# Designing a minibinder for a DUF1273 family protein

Our target was a DUF1273 family protein from Streptomycetaceae.

Target sequence: MTTLAVTGHMDLTDESVPLVREALRSLLAGYSEDLIGVSCIAAGSDSIFAEEVTAAGGRLVVVVPSQDYRARKVKPEHAAVFDHLVETAVEVFTLPHETAGRSAYEAANAELLQRADRLVAVWDGLPPSGKGGGTADTVQDARAAGVPVDVVWPDGAARRG

Starting binder: LILSEPVPALYIDPRGNRYHVALEQLGPGRFRLTIPDIEEGTQRVFKLDQREADRAYRKYILN

Co-folded model of the target and the binder:
Amino acid sequence: MTTLAVTGHMDLTDESVPLVREALRSLLAGYSEDLIGVSCIAAGSDSIFAEEVTAAGGRLVVVVPSQDYRARKVKPEHAAVFDHLVETAVEVFTLPHETAGRSAYEAANAELLQRADRLVAVWDGLPPSGKGGGTADTVQDARAAGVPVDVVWPDGAARRG
Amino acid sequence: LILSEPVPALYIDPRGNRYHVALEQLGPGRFRLTIPDIEEGTQRVFKLDQREADRAYRKYILN
């Protein structure tokens, strides 16, 4: 049984989505149905990963950063995907923060890393912004904790910015 | 295991920690176990098949 956590950019261009999906599909094909994927199911990378884990026959675990996250941070265009993935998950773990903020996101990323055998990072490779809680920060934390990182950034992938 | 309504229980683990669990049936062979941790403020919600629900019932409800 192998647990993969995901981190990655939310702001993928439309053209990047199928590229990232295919790259994740190829990565996950190396795992058996004993695969567990752990995601916060933010828009973009987190959700693509979660969908591909379940399509590969793996089990999904959702980490929700705060009690108000669904109501306050899940935008209408993401709500159907979010709710479907929560319904699909075998476990939903909600953190104690009342509101989503930097500390909630940092705690969620720590929870992902605590569970993970490996981190899958959908990441353009650029350094941390300094604000904390981002993709680059999570990769840095994973490496410091001895969690191996698989970087996924196929040719042609880009962020909106 | 067949449940007509949610079953709440107080589970005390071997270390003495207290959990107000709830087990409910969502349909044939489909169950949901909710385990809030009031002291930590976290919550775990699990989807269980029949076999898992039978084990959860013995562990959390009957014990």
């Amino acid at each position: 049984m192998t647990t993969l956590a995901v981190t990655g950019h939310m702001d993928l261009t439309d053209e990047s989505v199928p590229l990232v999906r295919e790259a994740l599909r190829s990565l996950l094909a190396g795992y058996s149905e004993d695969l567990i994927g752990v995601s916060c199911i933010a828009a973009g990378s987190d959700s693509i990963f979660a969908e591909e884990v379940t399509a590969a026959g793996g089990r999904l675990v959702v980490v929700v950063p705060s009690q108000d996250y669904r109501a306050r941070k899940v935008k209408p265009e993401h709500a159907a995907v979010f709710d479907h993935l929560v319904e699909t998950a075998v476990e939903v773990f909600t953190l104690p923060h009342e509101t989503a903020g930097r500390s909630a996101y940092e705690a969620a990323n720590a929870e992902l890393l605590q569970r993970a055998d490996r981190l899958v990072a959908v990441w353009d490779g650029l350094p941390p912004s300094g604000k904390g809680g981002g993709t680059a920060d999570t990769v840095q934390d994973a490496r410091a904790a001895g969690v191996p990182v698989d970087v996924v950034w196929p040719d042609g992938a880009a962020r909106r910015g | 295991l067949i449940l007509s309504e949610p079953v709440p229980a107080l589970y005390i683990d071997p270390r003495g920690n207290r959990y107000h669990v709830a087990l409910e049936q969502l349909g044939p062979g489909r169950f949901r176990l909710t385990i809030p941790d009031i002291e930590e403020g976290t919550q775990r919600v699990f989807k269980l098949d029949q076999r898992e629900a039978d084990r959860a019932y013995r562990k959390y409800i009957l014990n």

Every structure and binding outcome here was computed, with no experiment behind it.

## 1. E40K/F46L

The modeled complex suggested that our first swaps, E40K/F46L, tightened binding relative to the start. Binder loop position 40 still only grazed target P96, and leucine at 46 lay against target E91, as phenylalanine had. Nearby, binder T42 traded target P96 for L95. These small shifts did not single out either swap, and we carried both forward as the working design.

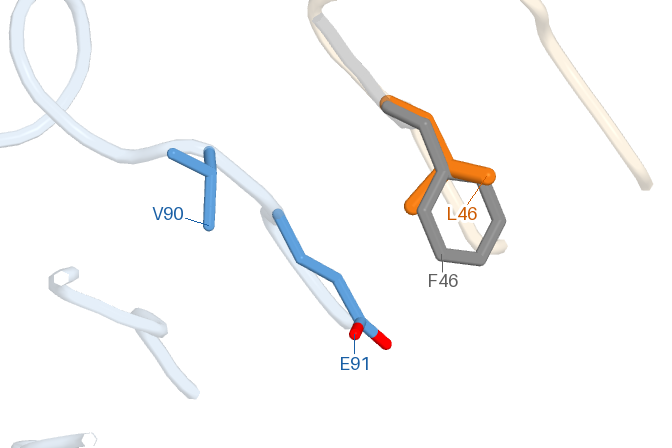
F46L beside target V90 and E91, with the old side chain gray, the new one orange and target residues blue. Only one of the repeated predictions is pictured each time, with dashes for its possible hydrogen bonds; some don't hold up in repeat predictions, and the text doesn't count them.

## 2. G41H/Q43H

With G41H/Q43H included, the binder was predicted to fall far short of the working design. Binder G41 had skimmed the target around T94 to P96, and Q43 had shared a backbone hydrogen bond with target T94. Afterward, the binder could not be placed reliably. Perhaps glycine's spot had little room for a ring, though either swap could have been responsible.

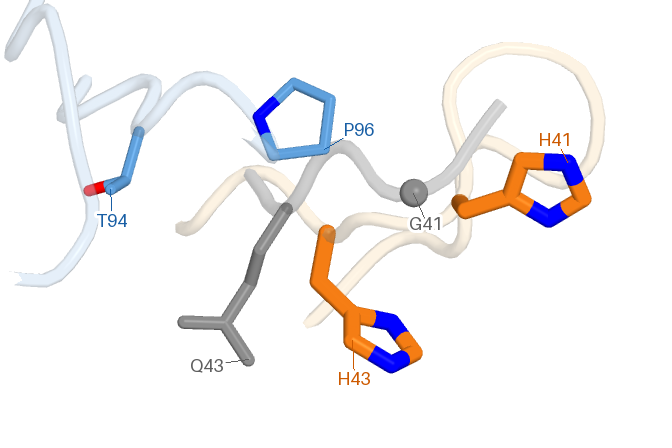
Q43H and G41H, with target T94 and P96.

## 3. Q43F/V45M

Under Q43F/V45M, predicted binding was much worse. Binder Q43 and V45 had hydrogen-bonded to target T94 and V92, backbone to backbone, as neighboring strands do in a sheet. No dependable complex remained. Side chains do not form those bonds, but larger ones may have disturbed the strand's fit.

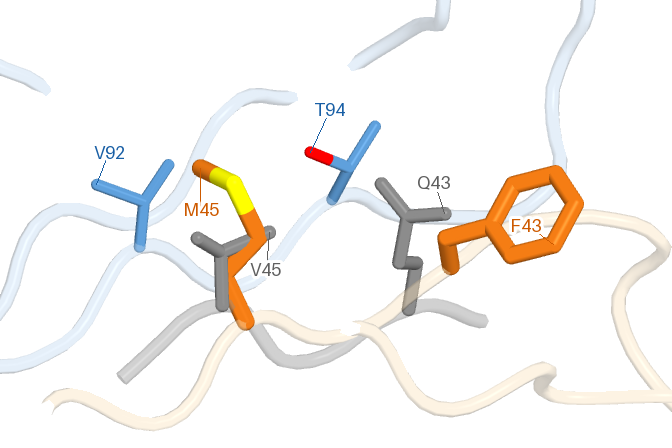
V45M and Q43F overlaid on the earlier pose, with target V92 and T94.

## 4. Q43W/R44M

Our model suggested that Q43W/R44M severely hindered recognition of the target, leaving the binding mode uncertain. Consider what binder R44 had been doing: it rested on target F93 and formed a salt bridge with target E91, despite the like charge of target R115 nearby. Methionine cannot supply that bridge, although tryptophan at 43 may also have hurt.

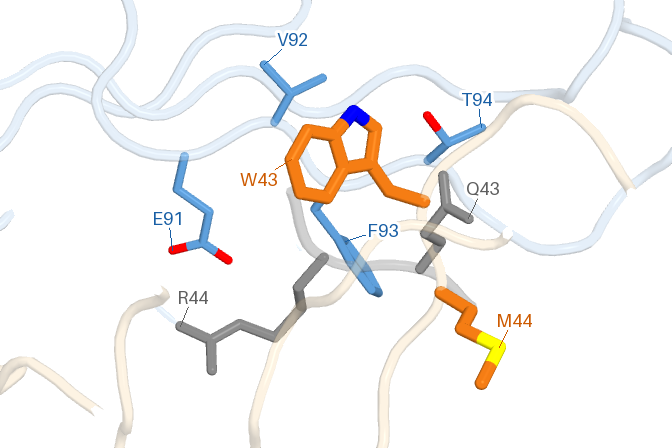
Q43W and R44M, with target E91 through T94.

## 5. R44D/V45Y/L46F/K47Y

For predicted binding, R44D/V45Y/L46F/K47Y was a long step backward, and no convincing arrangement emerged. Binder K47 had formed a salt bridge with target E87, so these swaps removed both bridging positive charges. Aspartate at 44 might also have repelled target E91, but we could not separate the effects.

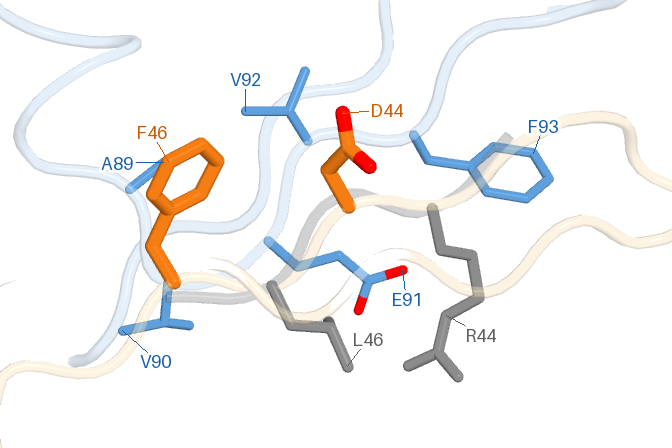
R44D and L46F overlaid on the earlier pose, with target A89 through F93.

## 6. R32K/T34K/K40T/V45I

Modeling indicated that R32K/T34K/K40T/V45I greatly loosened binding. Binder R32 and T34 had made no consistent target contact, K40 had brushed target P96, and V45 had paired with target V92. The new design had no trustworthy placement, and the old contacts did not explain why.

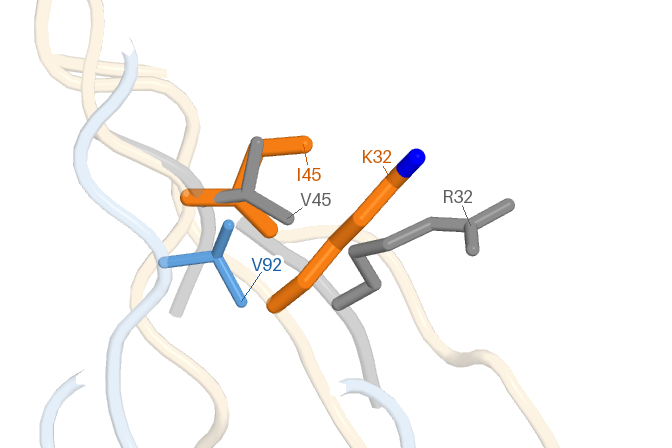
V45I and R32K, with target V92.

## 7. K40H/R44K

Carrying K40H/R44K, the binder was expected to underperform the working design. Position 40 still grazed target P96. Lysine at 44 leaned on target E91 and F93 and stayed near target R115, but the salt bridge was gone. So charge alone seemed insufficient; arginine's longer reach and forked tip may suit E91 better.

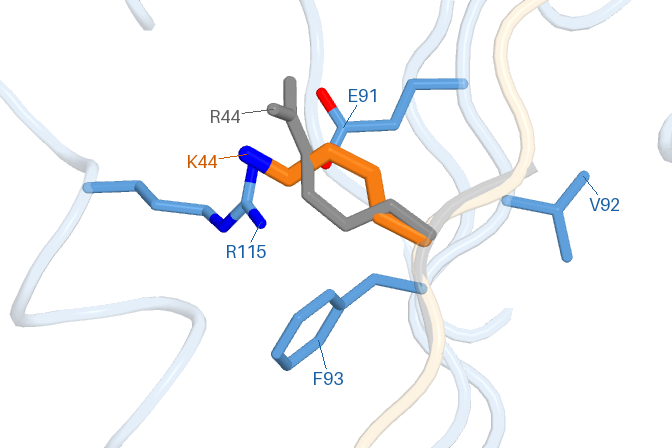
R44K, with target E91, V92, F93 and R115.

## 8. T42I/R44N/V45M/K47E

Under T42I/R44N/V45M/K47E, computed binding was far weaker, with no reliable docking arrangement. Binder T42 had rested on target F93 and L95, while R44 and K47 had bridged to target E91 and E87. Removing both positive charges and offering E87 another acid plausibly contributed.

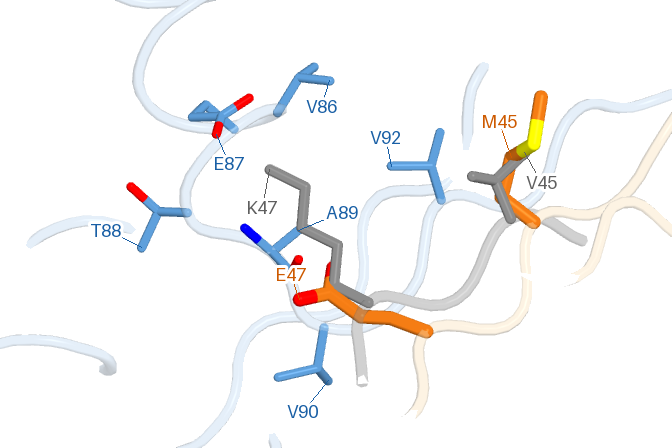
K47E and V45M overlaid on the earlier pose, with target V86 through V90 and V92.

## 9. L10I/I12V

Our model suggested that L10I/I12V left recognition essentially unchanged. Both positions lay in the binder's first strand, without persistent target contact before or after. Exchanging similar hydrophobic side chains there was apparently tolerated, and we kept the working design.

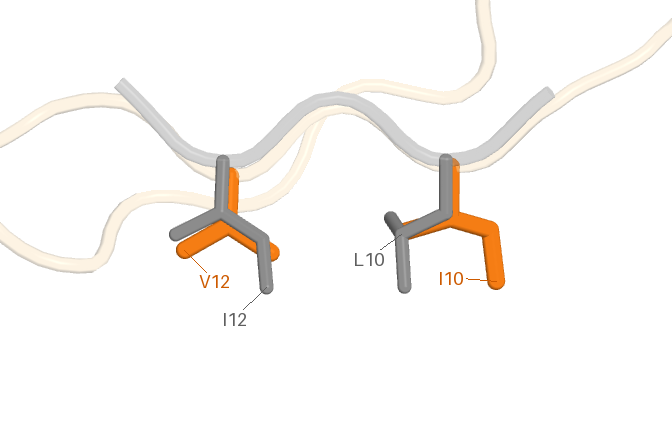
L10I and I12V, with no target residue close enough to draw.

## 10. P36F/Q43E

In terms of predicted binding, P36F/Q43E was a large improvement, and it became the working design. Why? The contacts did not tell us. Binder position 43 kept its backbone bond to target T94, and position 36, in the third strand, never steadily engaged the target. Proline fits poorly in many strands, so replacing it may have steadied the binder's own sheet.

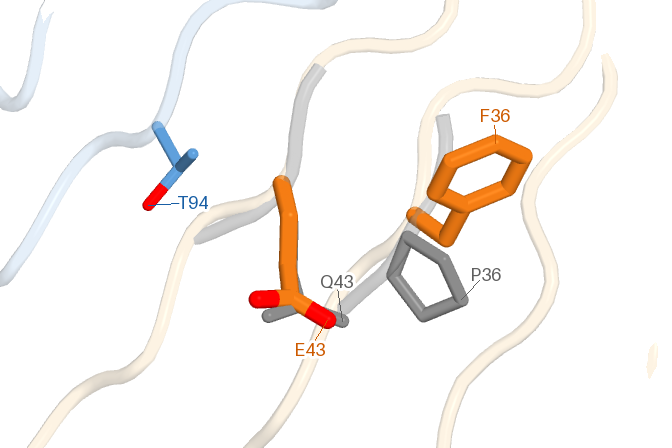
Q43E and P36F, with target T94.

## 11. T42W/K47L

The modeled complex suggested that T42W/K47L did not appreciably change binding, so we kept neither swap. Tryptophan at 42 retained target F93 but lost P96. Leucine at 47 gave up the bonds to target E87, preserved the backbone bond to target V90, and settled against that valine. Hydrophobic contact may have compensated, or the E87 salt bridge may have mattered little.

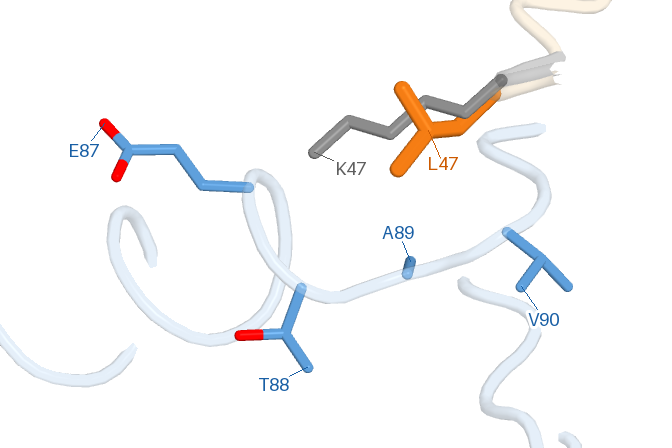
K47L, with target E87 through V90.

## 12. I2T/H20R/D54E/N63Q

With I2T/H20R/D54E/N63Q included, the binder was predicted to outbind the working design, and we carried all four forward. They sat in the binder's terminal loops, second strand and helix. None touched the target consistently, before or after, so contacts left this gain unexplained.

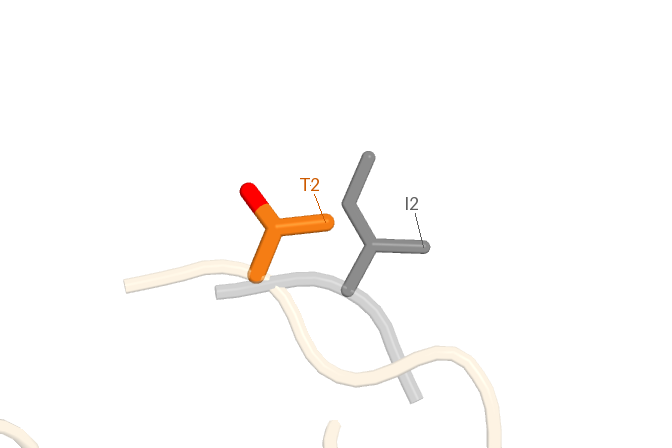
I2T, with no target residue close enough to draw.

## 13. G41Y/R44Y/V45F/L46H

Under G41Y/R44Y/V45F/L46H, modeled binding was much worse, and the binder's placement became uncertain. These swaps put rings along the strand facing the target and removed the arginine that had bridged to target E91. Crowding and the missing charge were both plausible causes.

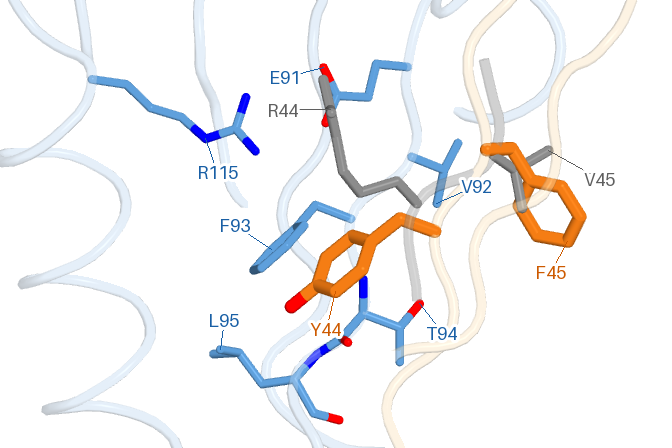
R44Y and V45F overlaid on the earlier pose, with target E91 through L95 and R115.

## 14. P6E/E43Q

Our model suggested that P6E/E43Q had no clear effect on recognition, so the working design stood. Binder loop position 6 made no lasting target contact, and position 43 held its backbone bond to target T94. Notice that glutamine came back at no apparent cost. That pointed toward P36F as the source of design 10's gain, although the other swaps prevented a clean test.

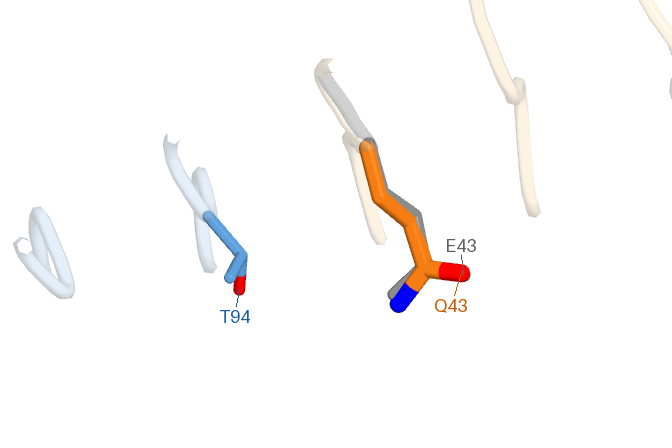
E43Q, with target T94.

## 15. K40G/L46Y

For predicted binding, K40G/L46Y was a step backward. Position 40 still skimmed target P96, and tyrosine at 46 still lay against target E91, so the contacts gave no explanation. Recall design 1, though: there too, lysine with leucine beat a pair that had an aromatic ring at 46.

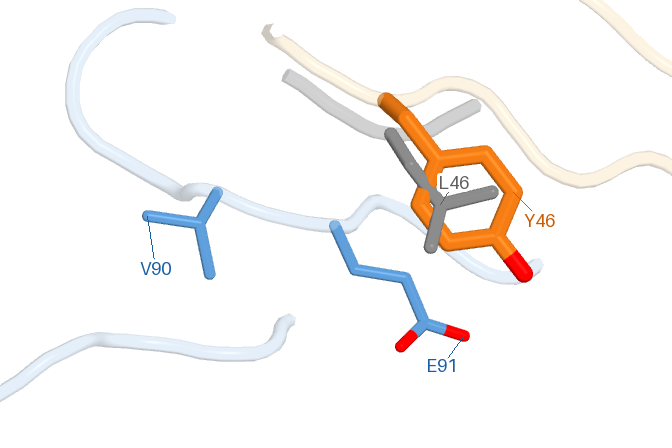
L46Y, with target V90 and E91.

## 16. E43V/V45Y

The modeled complex suggested that E43V/V45Y loosened binding. Both backbone bonds, to target T94 and V92, survived, and tyrosine even added packing against V92. Extra contact was therefore no guarantee of improvement, and we could not tell which swap carried the cost.

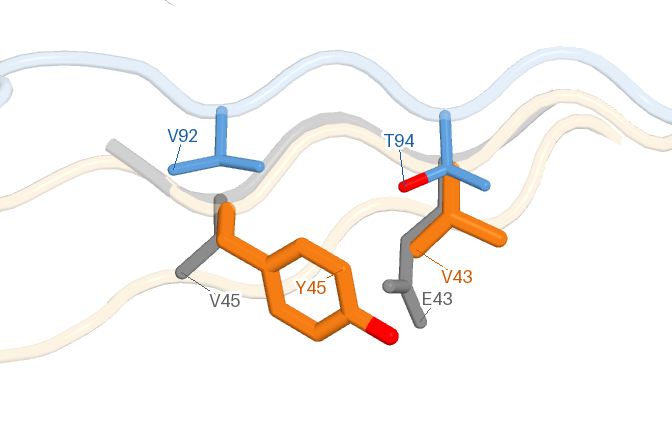
V45Y and E43V, with target V92 and T94.

## 17. R44H/L46V

With R44H/L46V, the binder was expected to trail the working design by a wide margin. Histidine at 44 stayed against target F93 but offered target E91 a hydrogen bond in place of the salt bridge. The shorter valine at 46 only brushed target V90 and E91. Together, the swaps probably weakened the hold on E91 from both sides.

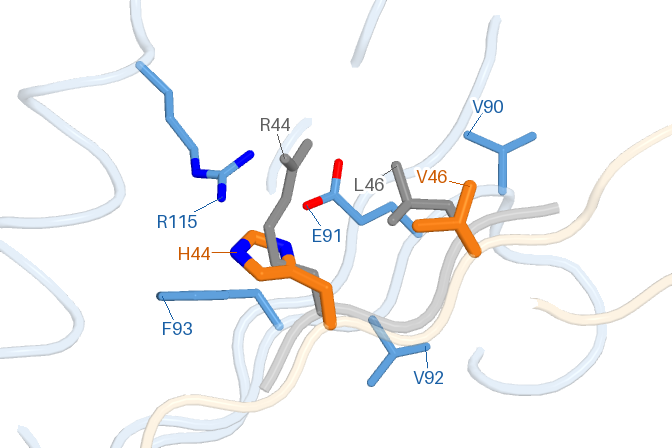
R44H and L46V, with target V90 through F93 and R115.

## What this target wants

Design 12 was the best overall, with a confidently modeled interface and far better predicted binding than the start. It combined E40K/F46L, P36F/Q43E and I2T/H20R/D54E/N63Q.

Final binder: LTLSEPVPALYIDPRGNRYRVALEQLGPGRFRLTIFDIEKGTERVLKLDQREAERAYRKYILQ

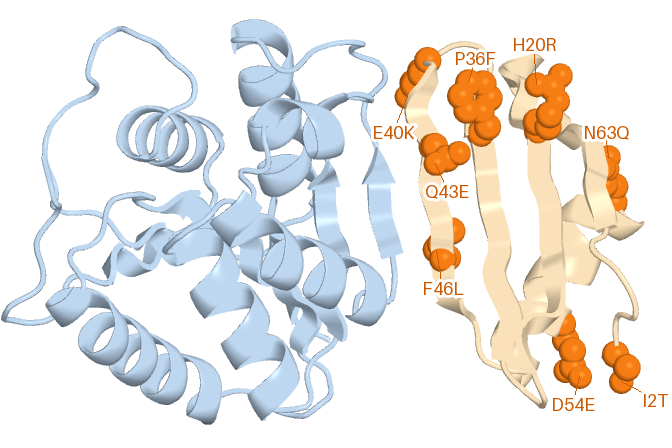
The final complex, with the target pale blue, the binder pale orange and side chains that differ from the start as orange spheres.

So what should you take away? The predictions favored strand pairing, with the backbone of binder positions 43, 45 and 47 bonded to target T94, V92 and V90. The clearest side-chain preference was arginine at 44, bridging to target E91 while lying on F93; every design that replaced it fared worse.

Around that arginine, they favored glycine at 41, compact valine at 45 and leucine at 46. Position 43 accepted glutamate or glutamine. Threonine at 42, against target F93, and lysine at 47, against target E87, could jointly give way to tryptophan and leucine. Positions away from the interface mattered too, probably including phenylalanine in place of proline at 36.

Because swaps always came in groups, each preference remained an inference. Taken together, the predictions argued against losing the binder's R44, putting rings at 41 or 43, enlarging V45, or trading L46 for something shorter or aromatic.